# Side-chain replacements in a minibinder against a YkgJ family protein

The target was a YkgJ family cysteine cluster protein from a Deltaproteobacteria bacterium, possibly a single domain of it. Its site combined loops rich in glycine and charged residues with a helical surface bearing both hydrophobic and charged side chains.

Target sequence: MKAFECKMCGECCWGRGISVSEKEIKRIADFLGIKEEDFKRQYCVLNRDRYELKTKESGYCVFLKKSEKGKICAIHPVKPDICKKWPFFKSIVSDRHEWRIAMDACPGINRNCSFEDFVKQAIDEYPELYS

Starting minibinder, 85 residues: QLFRLRFRVRPRRSKSDEREYRRRVERALRFLREEFGVEPRTLRRIRRLLLEAYDRGYQAALRRRRDGRYVVQVFRGDDLKSVIV

The predicted pose of the binder on its target:
């Protein structure tokens, strides 16, 4: 039984200004078959000194798309590293309080698993970060 | 049935952007007071956290928990902090 498994609810794509590095911009632009300049103009906003992915008026990321099986990222194979890591952020993995709050928003976090089970999965998936 | 509000820092920080952000904050606080009877001390704490997020260039979200308390989440990337108020 996994302590986290994505349920394609799309809620992790709400309310976040997803920062993208130059490497990530290149990776995503290459996947989409467009130039980096065009990707920045079409899909990013500059927030102070950082590029962030655009959001729709609803607050959801521009790449969140509805499908028959749920809501899925249109750039899933090359999504930003921060999106790949959700919910295994250091702030969440290190704090039972943050884990409970994340669980309120993310149905993929299994209520029947303990925090220790959650941390174990984080270590298994990101051994360089948490072991 | 979670109550949720999102406070984004606009791409360009200007005096008009700051005024608009403050207006959105005050509108949200008025809603909380009128619809849920939130105490003035709690409203002041929420205001402080949201204005600090603006100053630091962080995103913020205000959520109502099942127990009726509010959480302010402040984040930039995976730098996330949640405060129950």
């Amino acid at each position: 039984m996994k302590a986290f498994e994505c349920k394609m609810c799309g809620e992790c794509c709400w309310g976040r200004g997803i920062s993208v590095s130059e490497k990530e911009i290149k990776r995503i632009a290459d996947f989409l078959g467009i130039k980096e300049e065009d990707f920045k103009r079409q899909y990013c906003v500059l927030n102070r000194d950082r590029y962030e992915l655009k959001t729709k008026e609803s607050g959801y990321c521009v790449f969140l798309k509805k499908s028959e099986k749920g809501k899925i990222c249109a750039i899933h194979p090359v999504k930003p590293d921060i999106c790949k890591k959700w919910p295994f952020f250091k702030s969440i993995v290190s704090d039972r309080h943050e884990w409970r709050i994340a669980m309120d928003a993310c149905p993929g976090i299994n209520r029947n698993c303990s925090f220790e089970d959650f941390v174990k999965q984080a270590i298994d998936e990101y051994p360089e970060l948490y072991s | 049935q979670l109550f949720r509000l999102r406070f984004r820092v606009r791409p360009r920080r200007s005096k008009s952007d700051e005024r608009e952000y403050r207006r959105r904050v005050e509108r949200a606080l008025r809603f909380l007071r009128e619809e849920f009877g939130v105490e003035p001390r709690t409203l002041r704490r929420i205001r402080r956290l949201l204005l600090e997020a603006y100053d630091r260039g962080y995103q913020a979200a205000l959520r109502r928990r099942r127990d009726g308390r509010y959480v302010v989440q402040v984040f930039r990337g995976d730098d996330l902090k949640s405060v129950i108020v």

All structures and changes in binding described here were predicted by computation, and none was measured. Each round was compared with the parent, the best design up to that point. Target residues are identified as such, and all others belong to the binder.

## Round 1. A61V

A61V was predicted to be beneficial and was carried forward. In strand 2, alanine had only grazed target W14, whereas valine rested against target W14 and G15. The larger, branched side chain probably filled space beside the tryptophan ring.

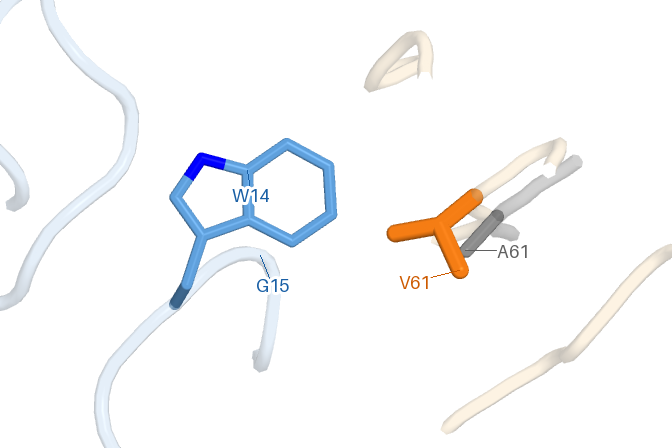
A61V beside target W14 and G15, with the old side chain gray, the new one orange and target residues blue. Dashes in these pictures mark polar contacts in a single prediction; the text follows the consensus of the predictions, so the two can differ.

## Round 2. R4L/D55A

R4L/D55A was expected to hurt binding. In strand 1, R4 had formed a salt bridge, a packing contact and a hydrogen bond with target E11, W14 and Y60, respectively, and leucine kept none. D55 in helix 2 had only brushed target R48, making R4L the likelier cause, although neither replacement was isolated.

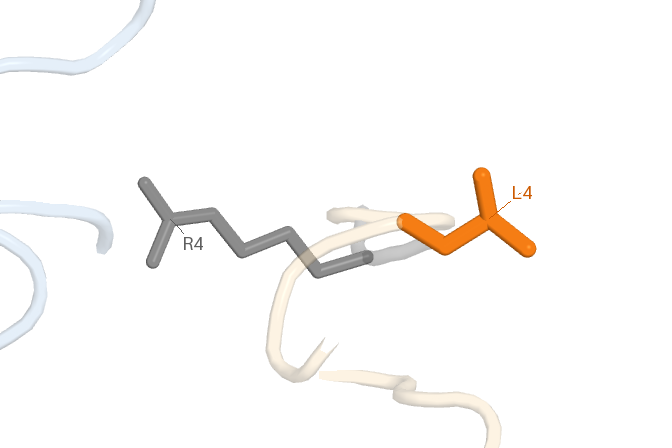
R4L, with the old binder superimposed on the new pose.

## Round 3. S82A

S82A was predicted to be strongly deleterious. This strand 4 serine had hydrogen-bonded to target E98 through both backbone and side chain while touching target I101. The variant could not be placed reliably, suggesting that the hydroxyl helped anchor the strand.

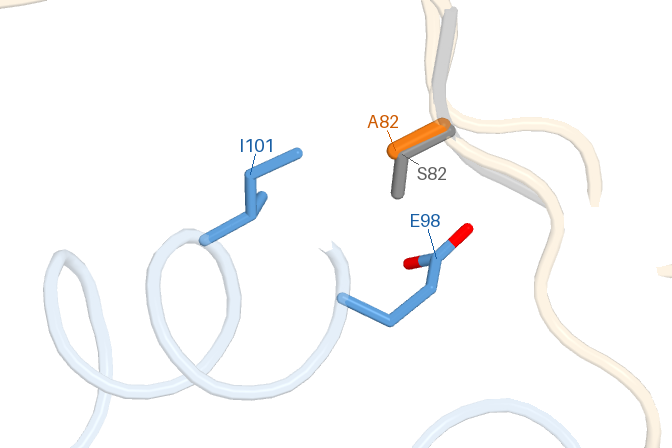
S82A overlaid on the parent's pose, with target E98 and I101.

## Round 4. R76P

The replacement R76P was expected to hurt. In strand 3, arginine had lain against target R50 despite their like charges, while proline made no lasting contact. D78 also lost packing against target K85 and F89, perhaps because proline, lacking a backbone NH, disturbed the strand.

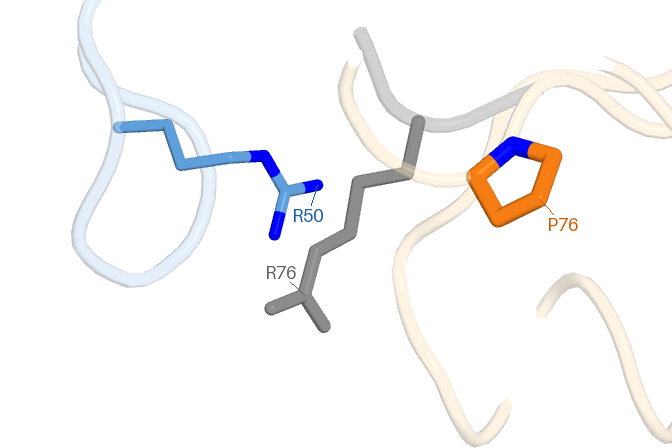
R76P near target R50.

## Round 5. R6Q/S82N

Together, R6Q/S82N was predicted to be deleterious. Glutamine in strand 1 retained contact with target W14 and G15 but lost target G59. N82 still hydrogen-bonded to target E98 through its side chain, but serine's backbone bond was gone. Either loss could have mattered.

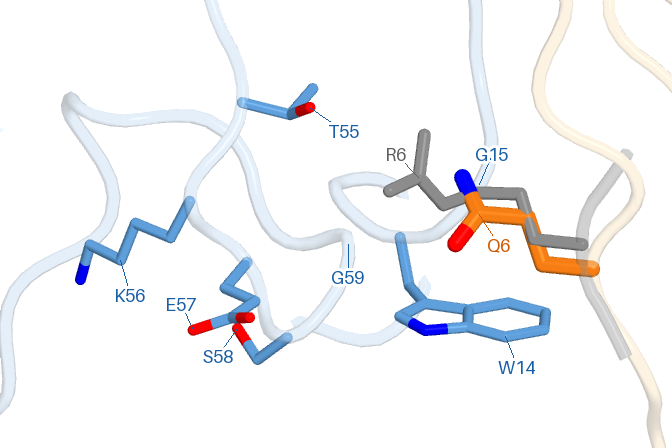
R6Q with target W14, G15 and G59.

## Round 6. R6M/Q59N

R6M/Q59N was expected to help, and the variant became the parent. Methionine covered target W14, G15 and G59 as arginine had, without the charge. In strand 2, Q59 had hydrogen-bonded to target E52; the shorter asparagine also engaged target N47 and the backbone of target R16. This richer network plausibly contributed, but the two effects were not separated.

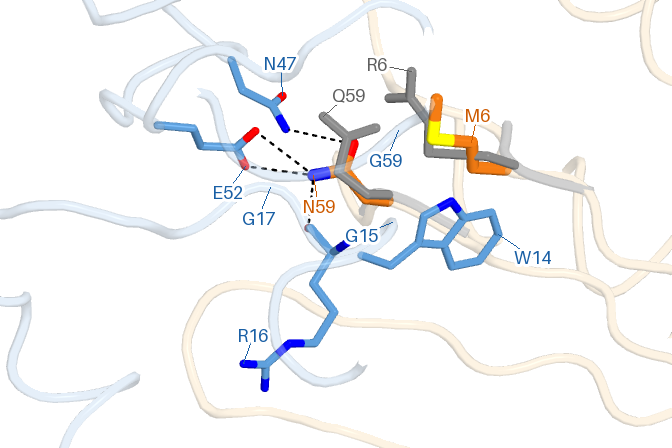
R6M/Q59N among target W14, G15, R16, N47, E52 and G59.

## Round 7. Q1H/L80S

The prediction for Q1H/L80S was deleterious. Neither residue at position 1 engaged the target steadily. In strand 4, L80 had packed against target I92 and made a backbone hydrogen bond to target S91, whereas serine scarcely reached the surface. Lost hydrophobic bulk was the likelier explanation.

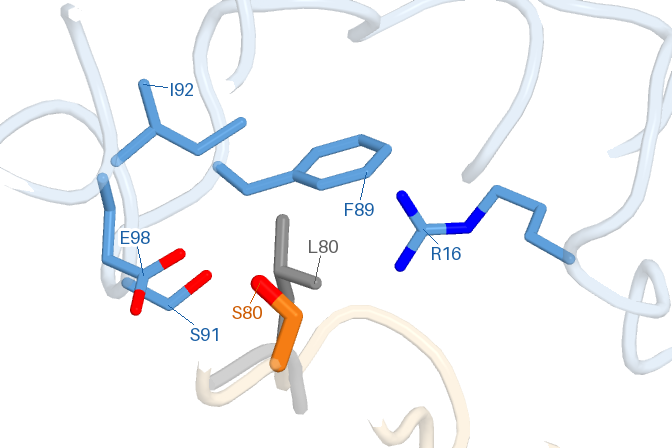
L80S with target R16, S91, I92 and E98.

## Round 8. M6R/A60P

M6R/A60P was expected to hurt. The restored arginine touched target W14, G15 and G59, just as methionine had. Position 60 made no stable contact in either form, but neighbouring N59 lost its hydrogen bonds to target R16 and N47, consistent with proline distorting strand 2.

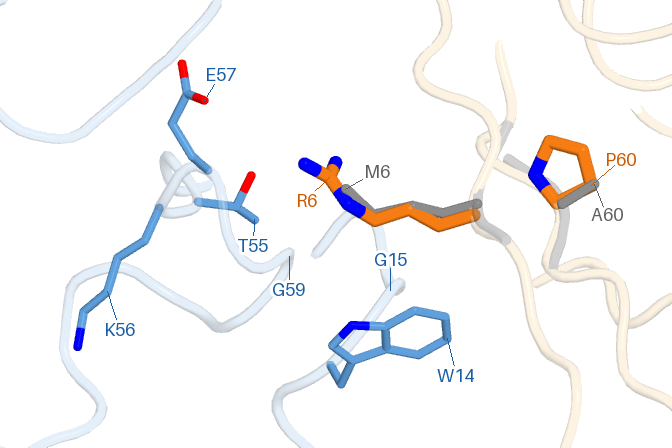
M6R/A60P with target W14, G15 and G59.

## Round 9. M6E

On its own, M6E was predicted to be strongly deleterious. Glutamate touched and hydrogen-bonded to target W14 but gave up methionine's packing against target G15 and G59. N59 also lost its bond to target R16. A carboxylate was probably ill suited to a patch that had accommodated methionine and arginine.

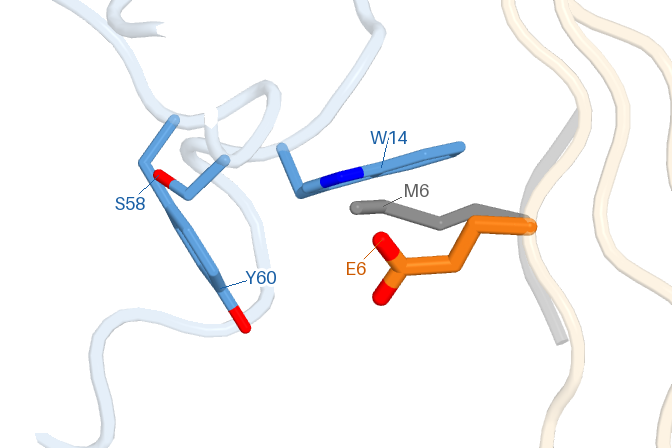
M6E near target W14, S58 and Y60, with the old binder superimposed on the new pose.

## Round 10. V9E/G57Y

V9E/G57Y, a pair of loop replacements, was expected to hurt considerably. Valine had contacted target N47 and R48; glutamate kept only the latter and approached target D49, where repulsion was likely. Y57, like glycine, hardly met the target, though it may have restricted the loop. M6 also lost contact with target W14 and G15.

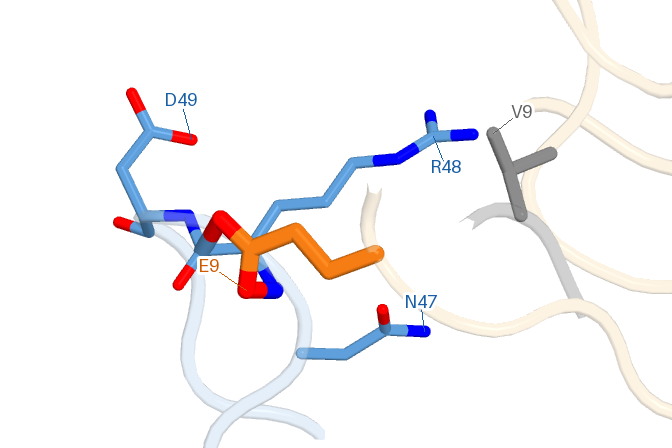
V9E near target N47, R48 and D49, with the old binder superimposed on the new pose.

## Round 11. R76D

R76D was predicted to be deleterious. Aspartate exchanged arginine's like-charge contact with target R50 for salt bridges to target R48 and R50, an apparently attractive trade. However, V9 lost its packing and P11 its backbone hydrogen bond with target R48, so rearrangement around this loop may have outweighed the gain.

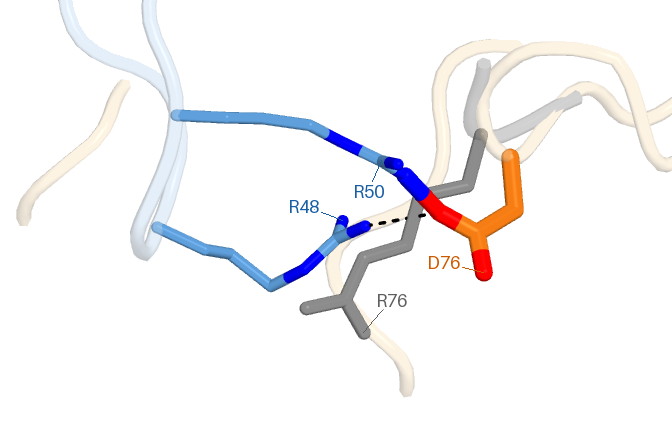
R76D with target R48 and R50.

## Round 12. L80F/S82K

A strongly deleterious effect was predicted for L80F/S82K. No dependable pose emerged to compare with the parent, where these positions had engaged target S91, I92, E98 and I101. Given round 3, losing the serine was a plausible cause, although phenylalanine could also have contributed.

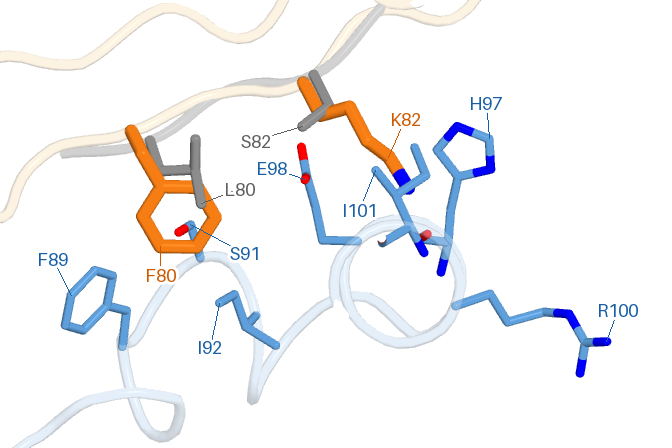
L80F/S82K overlaid on the parent's pose, with target S91, I92, E98 and I101.

## Round 13. R4H/R76Q

R4H/R76Q was expected to hurt severely. The variant's placement was too uncertain to assign contacts. Histidine, shorter and mostly uncharged, probably could not reproduce the R4 salt bridge to target E11, and the arginine lying against target R50 was removed at the same time.

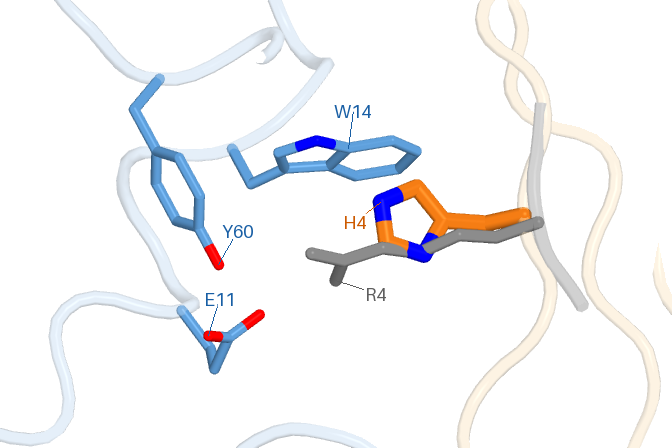
R4H overlaid on the parent's pose, with target E11, W14 and Y60.

## Round 14. R4L/F75A

R4L/F75A was predicted to be deleterious. Leucine reached target W14 this time, but again lacked arginine's polar bonds to target E11 and Y60. In strand 3, alanine still touched target R16, as phenylalanine had. The contacts pointed to position 4, without excluding a cost from the missing ring.

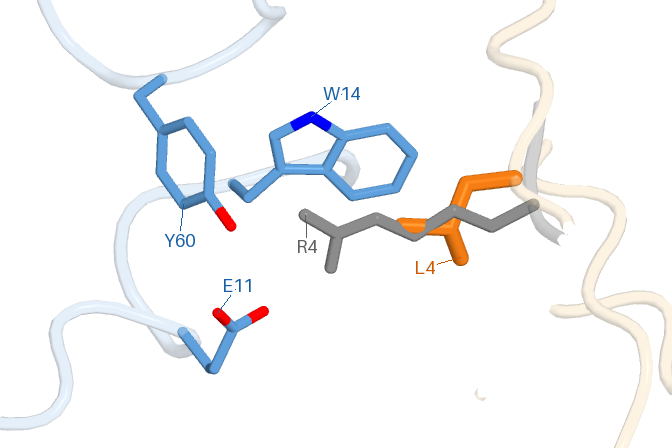
R4L beside target E11, W14 and Y60.

## Round 15. L80Y

L80Y was predicted to be neutral, and the parent was retained. Tyrosine preserved leucine's contacts with target S91 and I92 and added packing against target W86 and F89. The contacts did not explain why this brought no advantage.

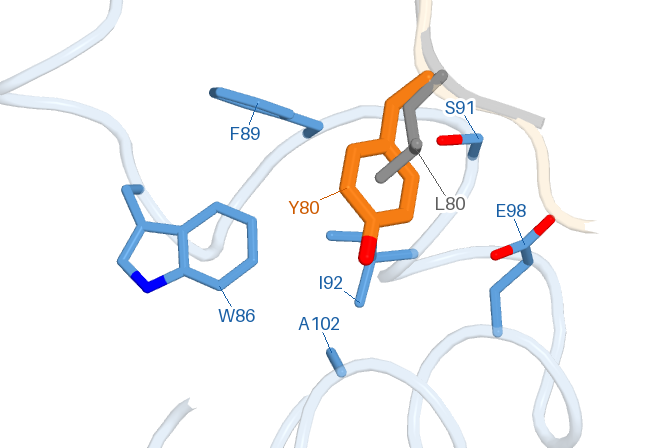
L80Y among target W86, F89, S91 and I92.

## Round 16. D78E/L80I

D78E/L80I was expected to help, and both replacements were kept. In the loop before strand 4, glutamate retained aspartate's salt bridge to target K85 and contact with target F89, adding packing against target I82 and K85 and a backbone hydrogen bond to target S91. Isoleucine added target F89 to leucine's contacts. Greater reach and different branching may have improved the fit, but neither was tested alone.

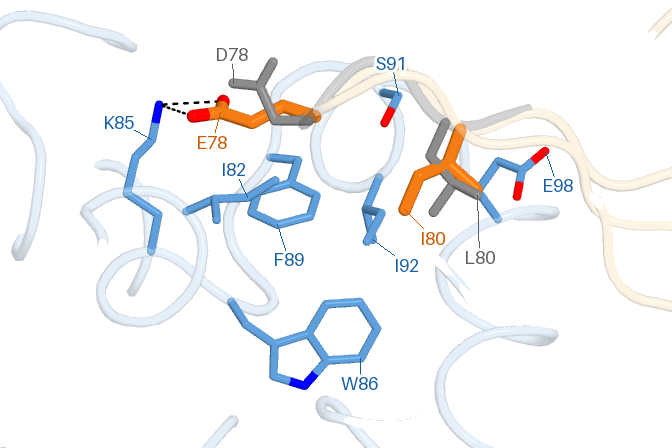
D78E/L80I with target I82, K85, F89, S91 and I92.

## Round 17. R4W/S82N

R4W/S82N was predicted to be strongly deleterious, and no trustworthy pose was obtained. R4 had engaged target E11, W14 and Y60, while S82 had engaged target H97, E98 and I101. Changing both probably disturbed the loop and helical parts of the interface at once.

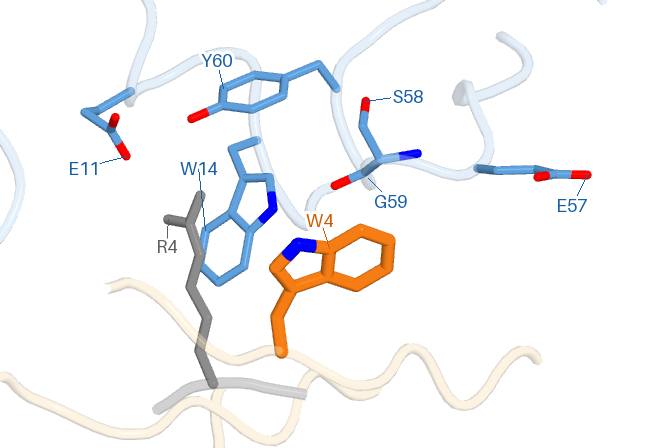
R4W with target E11, W14 and Y60.

## The resulting design and the target's preferences

The best design came from round 16. It carried R6M/Q59N/A61V/D78E/L80I and was predicted to bind far better than the starting minibinder, with a confidently modelled interface.

Final sequence: QLFRLMFRVRPRRSKSDEREYRRRVERALRFLREEFGVEPRTLRRIRRLLLEAYDRGYNAVLRRRRDGRYVVQVFRGEDIKSVIV

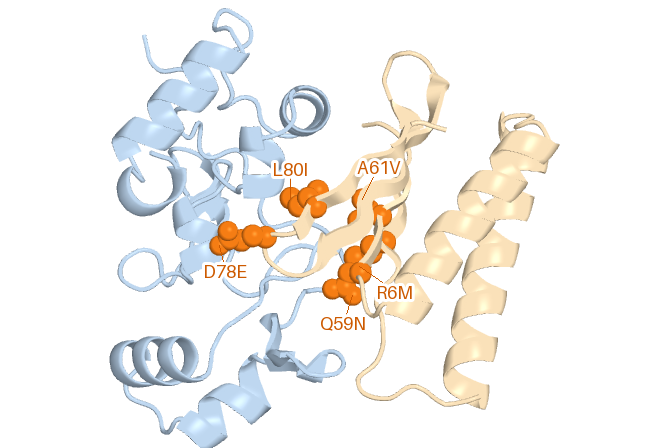
The final complex, with the target pale blue, the binder pale orange and side chains differing from the start as orange spheres.

Around target W14, the predictions favored arginine at binder position 4 to reach target E11 and Y60, and valine at 61 for hydrophobic packing. They also favored a flexible, uncharged methionine at 6 paired with asparagine at 59, which hydrogen-bonded to target R16, N47 and E52. On the helical surface, they favored glutamate at 78 against target K85, a sizeable hydrophobic residue at 80 against target F89 and I92, and the small hydroxyl of S82 beside target E98.

The predictions argued against replacing R4 or S82, since every variant that did so fared worse, and against glutamate at 6 or proline at 76. Glutamate at 9, proline at 60 and serine at 80 were also disfavored, though each was tested only in a pair. Finally, arginine was preferred to aspartate at 76 even beside target R50, a warning against judging a replacement by charge pairing alone.